# A nanobody at the loops of thioredoxin

## The starting design and how it sits

The starting design is a 120-residue nanobody (VHH) modelled against thioredoxin from Actinomycetes.

Target sequence: MAGTVIDVTDADFEARVVKGTGPVPAVFRAEWSDVCRALDPVLVDVAKEYSGRLTVARLDIDESPTTTQKYGINQIPTLHVFKGGRIAGTWIGPANKARVVALVTPHL

Starting binder sequence: QGQLVESGGGLVQPGGSLRLSCADAGDDLSRYVTAWYRQAPGKERELVARILLDGKIKYADFVKGRFTISRDNAKSTLYLQMNSLKPEDTAMYYCARFDLTPSGFQEIYWGQGTRVTVSA

Here is the predicted structure of the unmutated complex.
Amino acid sequence: MAGTVIDVTDADFEARVVKGTGPVPAVFRAEWSDVCRALDPVLVDVAKEYSGRLTVARLDIDESPTTTQKYGINQIPTLHVFKGGRIAGTWIGPANKARVVALVTPHL
Amino acid sequence: QGQLVESGGGLVQPGGSLRLSCADAGDDLSRYVTAWYRQAPGKERELVARILLDGKIKYADFVKGRFTISRDNAKSTLYLQMNSLKPEDTAMYYCARFDLTPSGFQEIYWGQGTRVTVSA
Repeated sequence: MAGTVIDVTDADFEARVVKGTGPVPAVFRAEWSDVCRALDPVLVDVAKEYSGRLTVARLDIDESPTTTQKYGINQIPTLHVFKGGRIAGTWIGPANKARVVALVTPHL
Repeated sequence: QGQLVESGGGLVQPGGSLRLSCADAGDDLSRYVTAWYRQAPGKERELVARILLDGKIKYADFVKGRFTISRDNAKSTLYLQMNSLKPEDTAMYYCARFDLTPSGFQEIYWGQGTRVTVSA
């Protein structure tokens, strides 16, 4: 029952993120980017801490450029909190756990 | 920052070859993570190939063996050599450059694209 980070693509972003029933912080990132990879353990911690209250999603811009372009992502990492089909909060750039928690908790 | 300009697209018969080029006026593309993407009519955009700063290359599964990504240091130009072209390769092809900013994030720059049409 550990909270998990889900990996989404252009094929399932709408269903799993936009149409998700709870808040979904979605991270636009690339595996090859050191600054993006530094966020990975933070995302895991947040997913575990808030298990059952939110789903953390990652989208790789190499694999899913259509969604990346749709949301105008020109900087990575970018974190959008999706709730009720809309973006409720946004953070761009490096982030520690406190920053991510501050971003997601108003929407729980 | 300059503009990425793709060239070399066109109409070609199945089995043919094209060489796409991408340049950024006033900058050396070999100093960046760079990539080619494509988007066919009615389909999602997809990665074709990427070169990292250390020269490590990734090709999409559909490309292996037919396309070659490379950089020419003397001309500061990114290339995509496309051989054995098939109708399903018909798409708009985009160059991308990824800059690590002083603020610590990667900024993405896209070209305008060059069209490749593969038909008899």

All structures and binding effects here are computed, not measured. Residues are numbered sequentially along each chain, not by an antibody scheme.

The binder sits mostly on target loops. Its Val33, Arg50, Leu52, Phe98 and Gln106 gather around target Trp32. In CDR3, Gln106 and Ile108 form backbone-to-backbone hydrogen bonds with target Ile76 and Asn74, respectively. Binder Tyr37, Leu47 and Arg50 meet target Asp62, and the framework also reaches the target's helical Pro65 and Thr66.

## CDR2 and the middle of CDR3

R50I, in CDR2, is predicted to be harmless. Binder Arg50 lies against target Trp32 and forms a salt bridge with Asp62, whereas isoleucine keeps only the tryptophan contact. Binder Gln106 also trades its packing against target Ile76 for a hydrogen bond to Ser33. The salt bridge seems dispensable in this pose, and the starting design remains the template for further mutations.

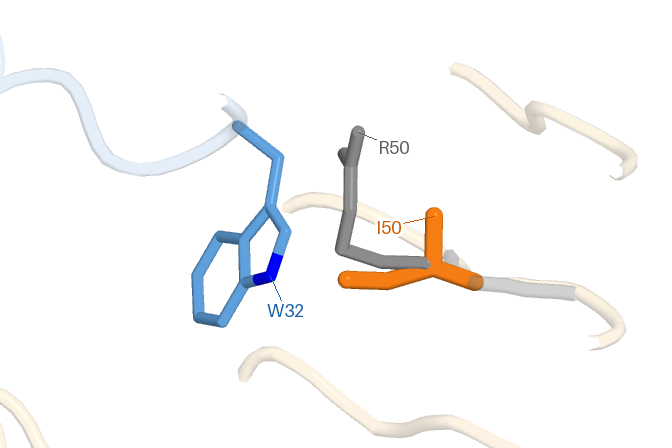
R50I beside target Trp32, with the old binder laid onto the new pose; the old side chain is gray, the new one orange and the target's residues blue. Each close-up shows one of several predicted models, with close polar atoms joined by dashes; some don't hold up in repeat predictions, and the text doesn't count them.

F105L, in CDR3, ranks about level with the template and is not kept. The phenylalanine touches target Gln75 and Gly93, while leucine touches Gln75, Ile76 and Ile92. Binder Tyr37 loses its hydrogen bond to target Asp62, which may offset the new hydrophobic packing.

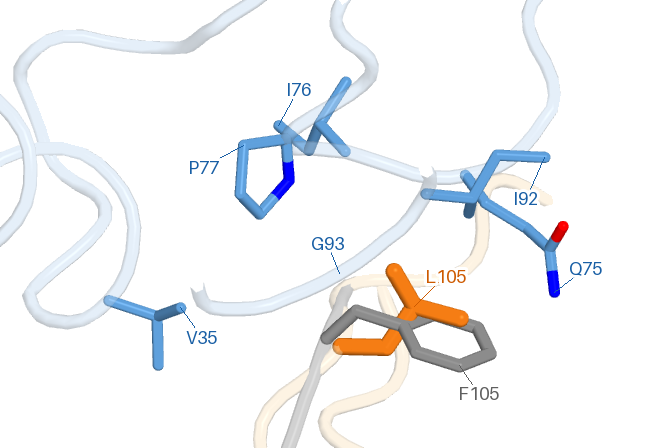
F105L among target Val35, Gln75, Ile76, Pro77, Ile92 and Gly93.

Together, S103T and F105W are predicted to weaken binding. Binder Ser103 only grazes target Pro94, and Phe105 rests against Gln75 and Gly93. Both replacements add bulk and might crowd the loop, but the mutant cannot be placed reliably, and neither mutation can be singled out.

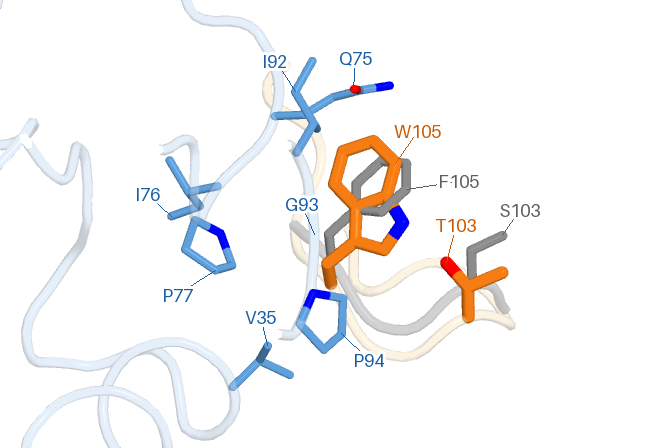
F105W and S103T, with target residues including Gln75, Gly93 and Pro94.

## Around target Trp32, Ile61 and Asn74

The CDR3 mutant F98E ranks far worse. In the template, the Phe98 ring lies against target Trp32 and Ile61. No dependable pose emerges for glutamate, though burying a charge between these hydrophobic side chains would probably be costly.

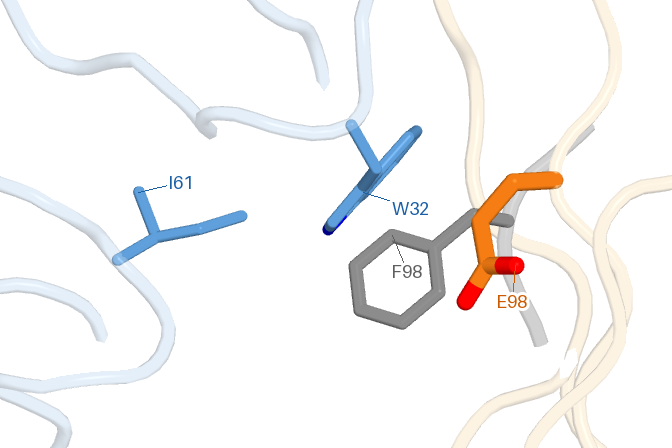
F98E next to target Trp32 and Ile61.

F98I is expected to be a much weaker binder. Isoleucine is hydrophobic, like target Trp32 and Ile61, yet the mutant's placement is uncertain. Hydrophobicity alone apparently cannot replace the ring.

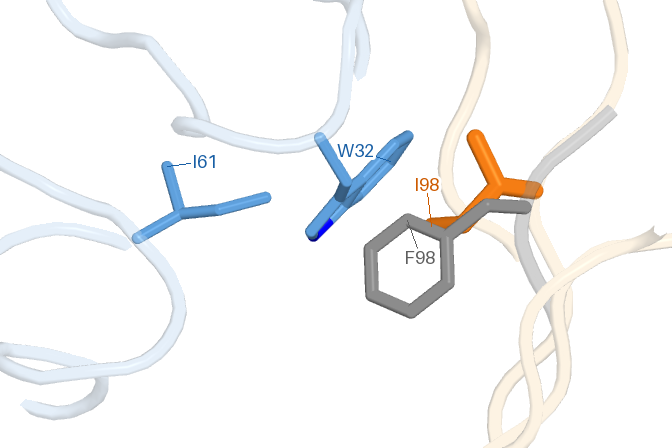
F98I with target Trp32 and Ile61.

Pairing G104D with I108L is predicted to impair binding. Binder Gly104 brushes target Val35 and Pro94, while binder Ile108 holds target Asn74 through packing and a backbone hydrogen bond. The new contacts are unresolved. Aspartate may restrict a turn that glycine allows, or leucine may support the backbone pairing less well.

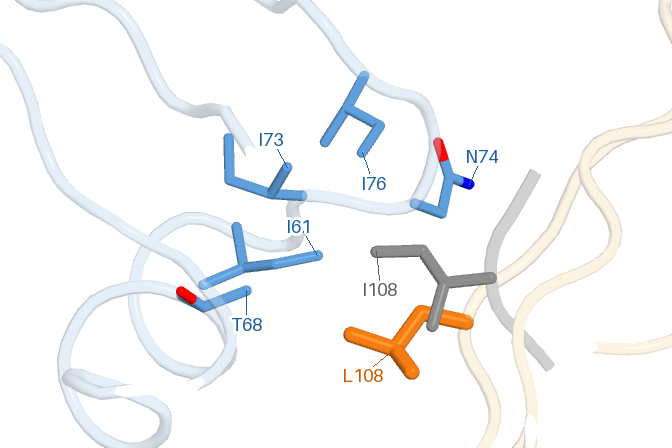
I108L near target Ile61, Thr68, Ile73, Asn74 and Ile76.

With F98L, binding is predicted to weaken sharply. Leucine branches at the same carbon as phenylalanine but offers no flat face to target Trp32 and Ile61, and the model finds no trustworthy pose. Taken with glutamate and isoleucine, this suggests that the ring's size and shape matter.

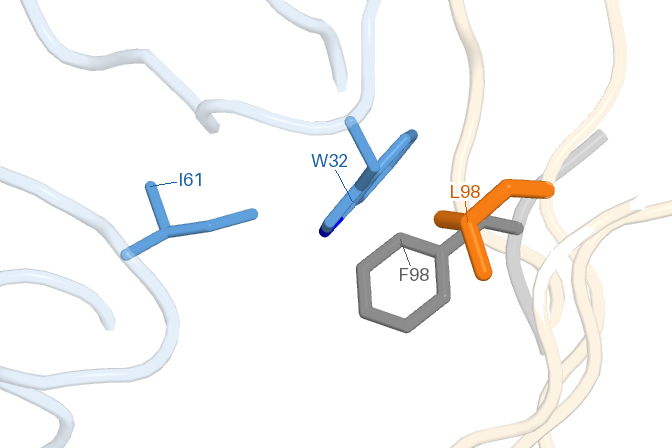
F98L alongside target Trp32 and Ile61.

The double mutant L52Y and I108Q ranks worse. In the template, CDR2 Leu52 touches target Trp32 and Ile108 pairs with target Asn74. Tyrosine could be too large beside the tryptophan, or polar glutamine could be a poor substitute for isoleucine. The pose is too uncertain to tell.

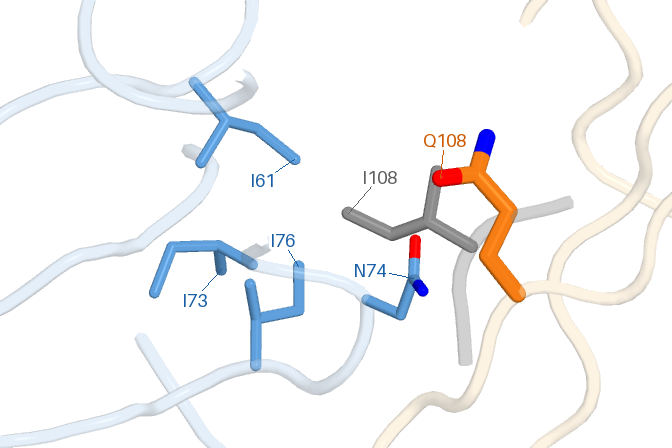
I108Q near target Ile61, Ile73, Asn74 and Ile76.

F98H combined with Q106H is predicted to be harmful. These mutations replace the ring facing target Trp32 and Ile61 and the glutamine lying against Trp32 and Ile76, and they leave the pose unsettled. Histidine is aromatic but smaller and more polar than phenylalanine. The single mutants make position 98 the likelier cause, although this pair does not isolate it.

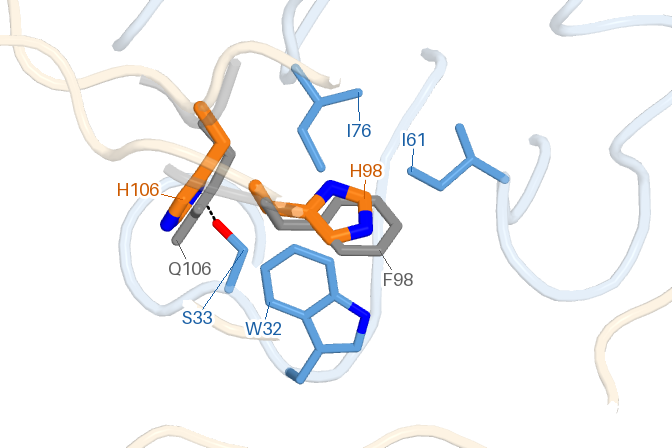
Q106H and F98H with target Trp32, Ser33, Ile61 and Ile76.

R50Q plus G104L ranks far worse than the template. Glutamine cannot keep the binder's salt bridge to target Asp62, and leucine adds bulk where glycine skims target Val35 and Pro94. There is no reliable pose to inspect, but since R50I loses the same bridge harmlessly, suspicion leans toward G104L.

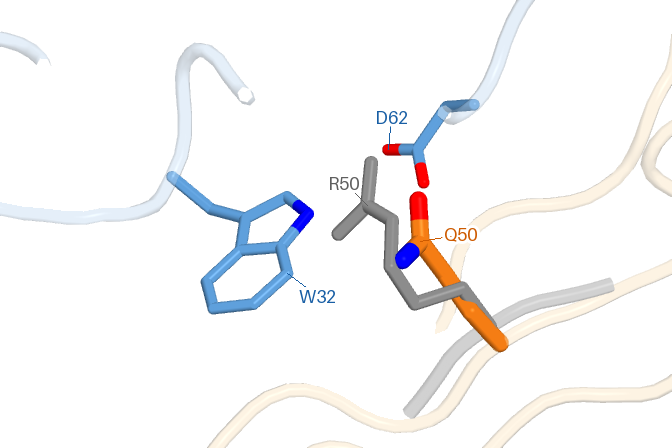
R50Q with target Trp32 and Asp62, the mutant laid onto the earlier design's pose.

## Along target Asn74 to Ile76 and beside Ser33

F105T with Q106H is predicted to strengthen binding. Binder Thr105 gives up the contact with target Gly93 but stays against Gln75 and hydrogen-bonds to it. Binder His106 retains the packing against target Trp32 and Ile76 and the backbone bond to Ile76, adding packing and a hydrogen bond at Ser33. Matching these polar side chains to polar neighbours plausibly helps, though the credit belongs to the pair. This mutant becomes the template.

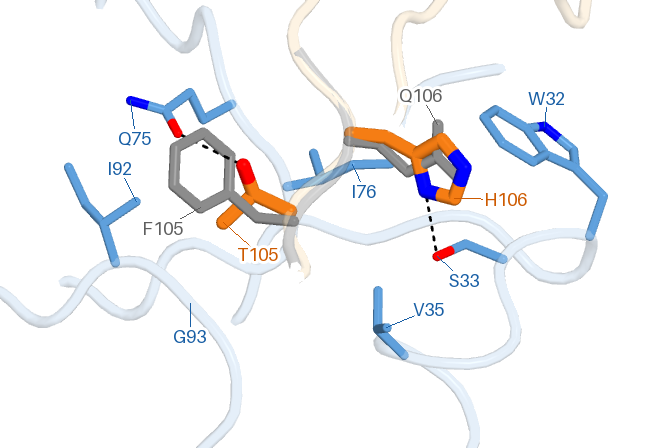
Q106H and F105T, with target residues including Trp32, Ser33, Gln75 and Ile76.

Adding G104A and T105A is expected to give a much weaker binder. Ala105 still touches target Gln75 but lacks the hydroxyl to bond with it, and Ala104 loses glycine's faint contact with target Pro77. Binder His106 leaves target Trp32 for Val35, and a new hydrogen bond from binder Glu107 to target Gln75 evidently does not compensate. Either alanine might disturb the loop's fit.

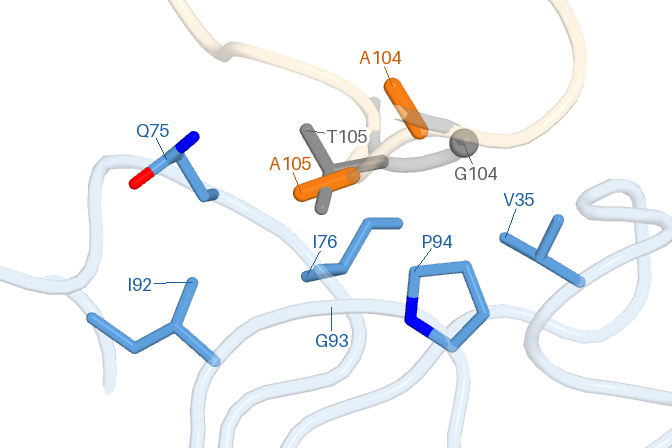
T105A and G104A, with target residues including Val35, Gln75 and Pro94.

L52I together with I108V ranks better. Binder Ile52 touches target Trp32 as leucine does, and Val108 preserves the packing and backbone bond with target Asn74, so the contacts do not explain the gain. Both mutations join the template.

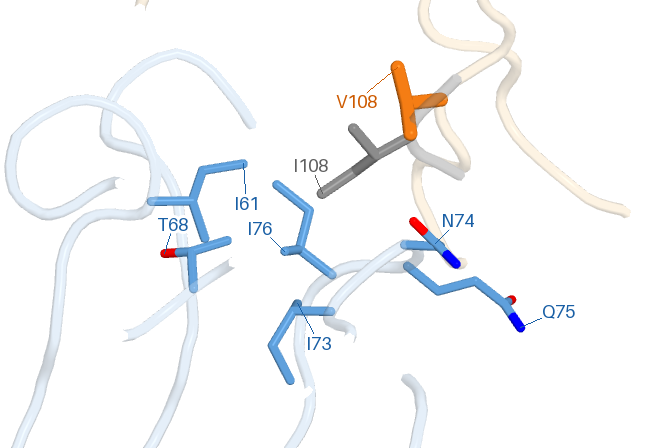
I108V among target Ile61, Thr68, Ile73, Asn74, Gln75 and Ile76.

With S103F and T105N, binding is predicted to weaken greatly. In the template, binder Ser103 lightly touches target Gln75 and Pro94, while binder Thr105 hydrogen-bonds to target Gln75 and rests against it, Ile76 and Ile92. The mutant has no dependable pose. The added ring may crowd the loop, or asparagine may fail to reproduce threonine's compact packing.

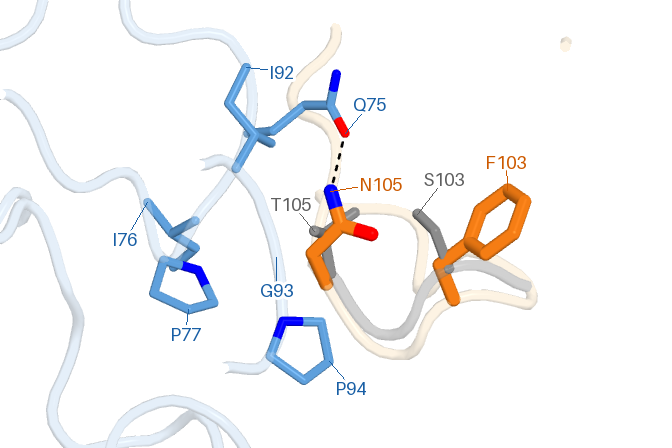
T105N and S103F, with target residues including Gln75, Ile76, Ile92 and Pro94.

H106L is predicted to improve binding. The pose shifts: where histidine meets target Trp32, Ser33 and Ile76, leucine settles against Ile61, and its backbone pairs with Asn74 instead of Ile76. Binder Tyr37 now bonds to the backbone of target Asp62 and touches Pro65, binder Leu47 moves from target Asp62 to Glu63, and binder Thr105 loses its hydrogen bond to target Gln75. The hydrophobic match with Ile61 and the reseated framework may outweigh the lost polar contacts. Leu106 is carried forward.

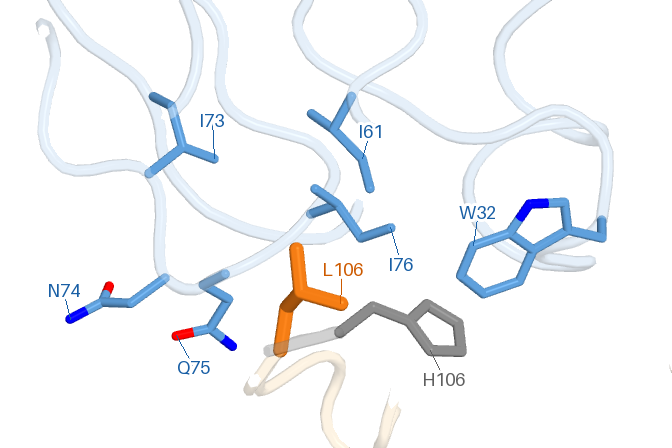
H106L with target residues including Trp32, Ile61, Asn74 and Ile76, the old binder laid onto the new pose.

T105Y is predicted to leave binding about unchanged and is not kept. In the shifted pose, binder Thr105 only skims target Asn74 and Gln75. Tyrosine lies more fully against Gln75, but this extra contact apparently adds little.

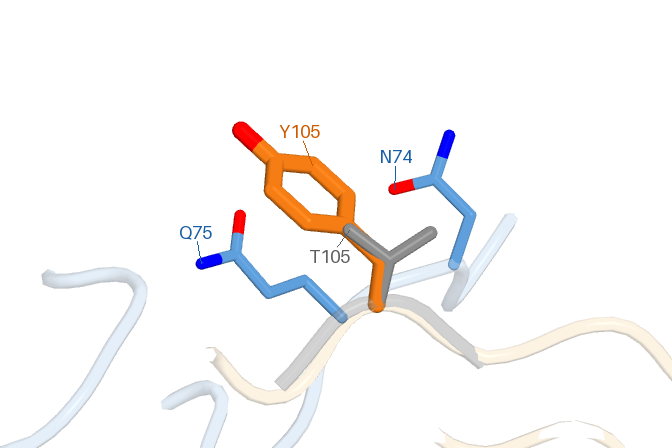
T105Y beside target Asn74 and Gln75.

V33L combined with L100D ranks far worse. In the template, CDR1 Val33 touches target Trp32, and CDR3 Leu100 covers target Trp32, Ser33 and Ile76. The mutant's contacts are uncertain. Aspartate may bury a charge on this largely hydrophobic patch, or the larger Leu33 may crowd the tryptophan.

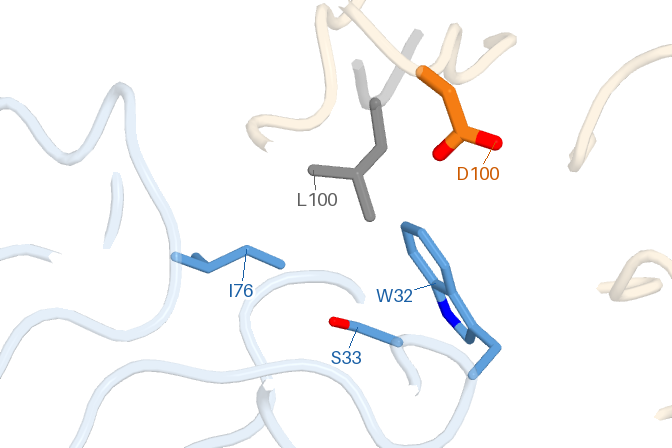
L100D with target Trp32, Ser33 and Ile76, the mutant laid onto the earlier design's pose.

## The interface as a whole

The best design carries L52I, F105T, Q106L (by way of histidine) and I108V. It ranks far better than the start, and its interface is predicted with confidence.

Final binder sequence: QGQLVESGGGLVQPGGSLRLSCADAGDDLSRYVTAWYRQAPGKERELVARIILDGKIKYADFVKGRFTISRDNAKSTLYLQMNSLKPEDTAMYYCARFDLTPSGTLEVYWGQGTRVTVSA

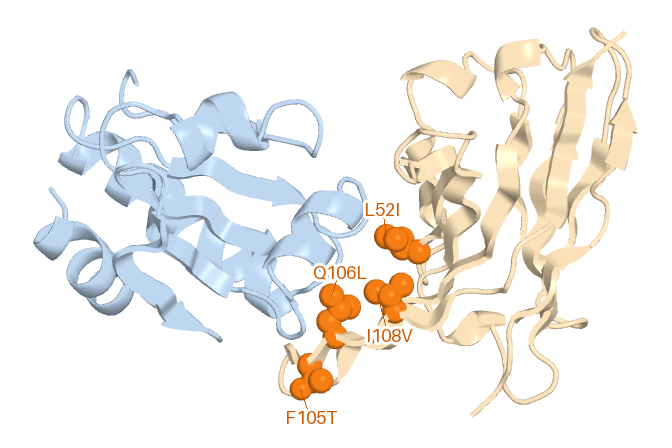
The whole final complex, with the target pale blue, the binder pale orange and the side chains that differ from the start as orange spheres.

The predictions favor a hydrophobic cluster over target Trp32 and Ile61, built around binder Phe98 with Val33, Ile52, Leu100 and Leu106. They also favor a CDR3 backbone that follows the neighbouring target loop: binder Ser103, Gly104 and Leu106 hydrogen-bond to target Gln75, Ile76 and Asn74, respectively. At the acidic edge, binder Tyr37 bonds to the backbone of target Asp62, Arg50 bridges to target Glu31 and Asp62, and Lys58 bridges to target Glu63, though no mutant shows these positive charges to be necessary.

Binder position 105 is comparatively tolerant, accepting leucine in the starting pose and tyrosine in the shifted one. The clearest thing to avoid is replacing the Phe98 ring with an aliphatic or charged side chain. The predictions also disfavor added bulk at binder Ser103 or Gly104 and a charge at Leu100, although that evidence comes only from double mutants.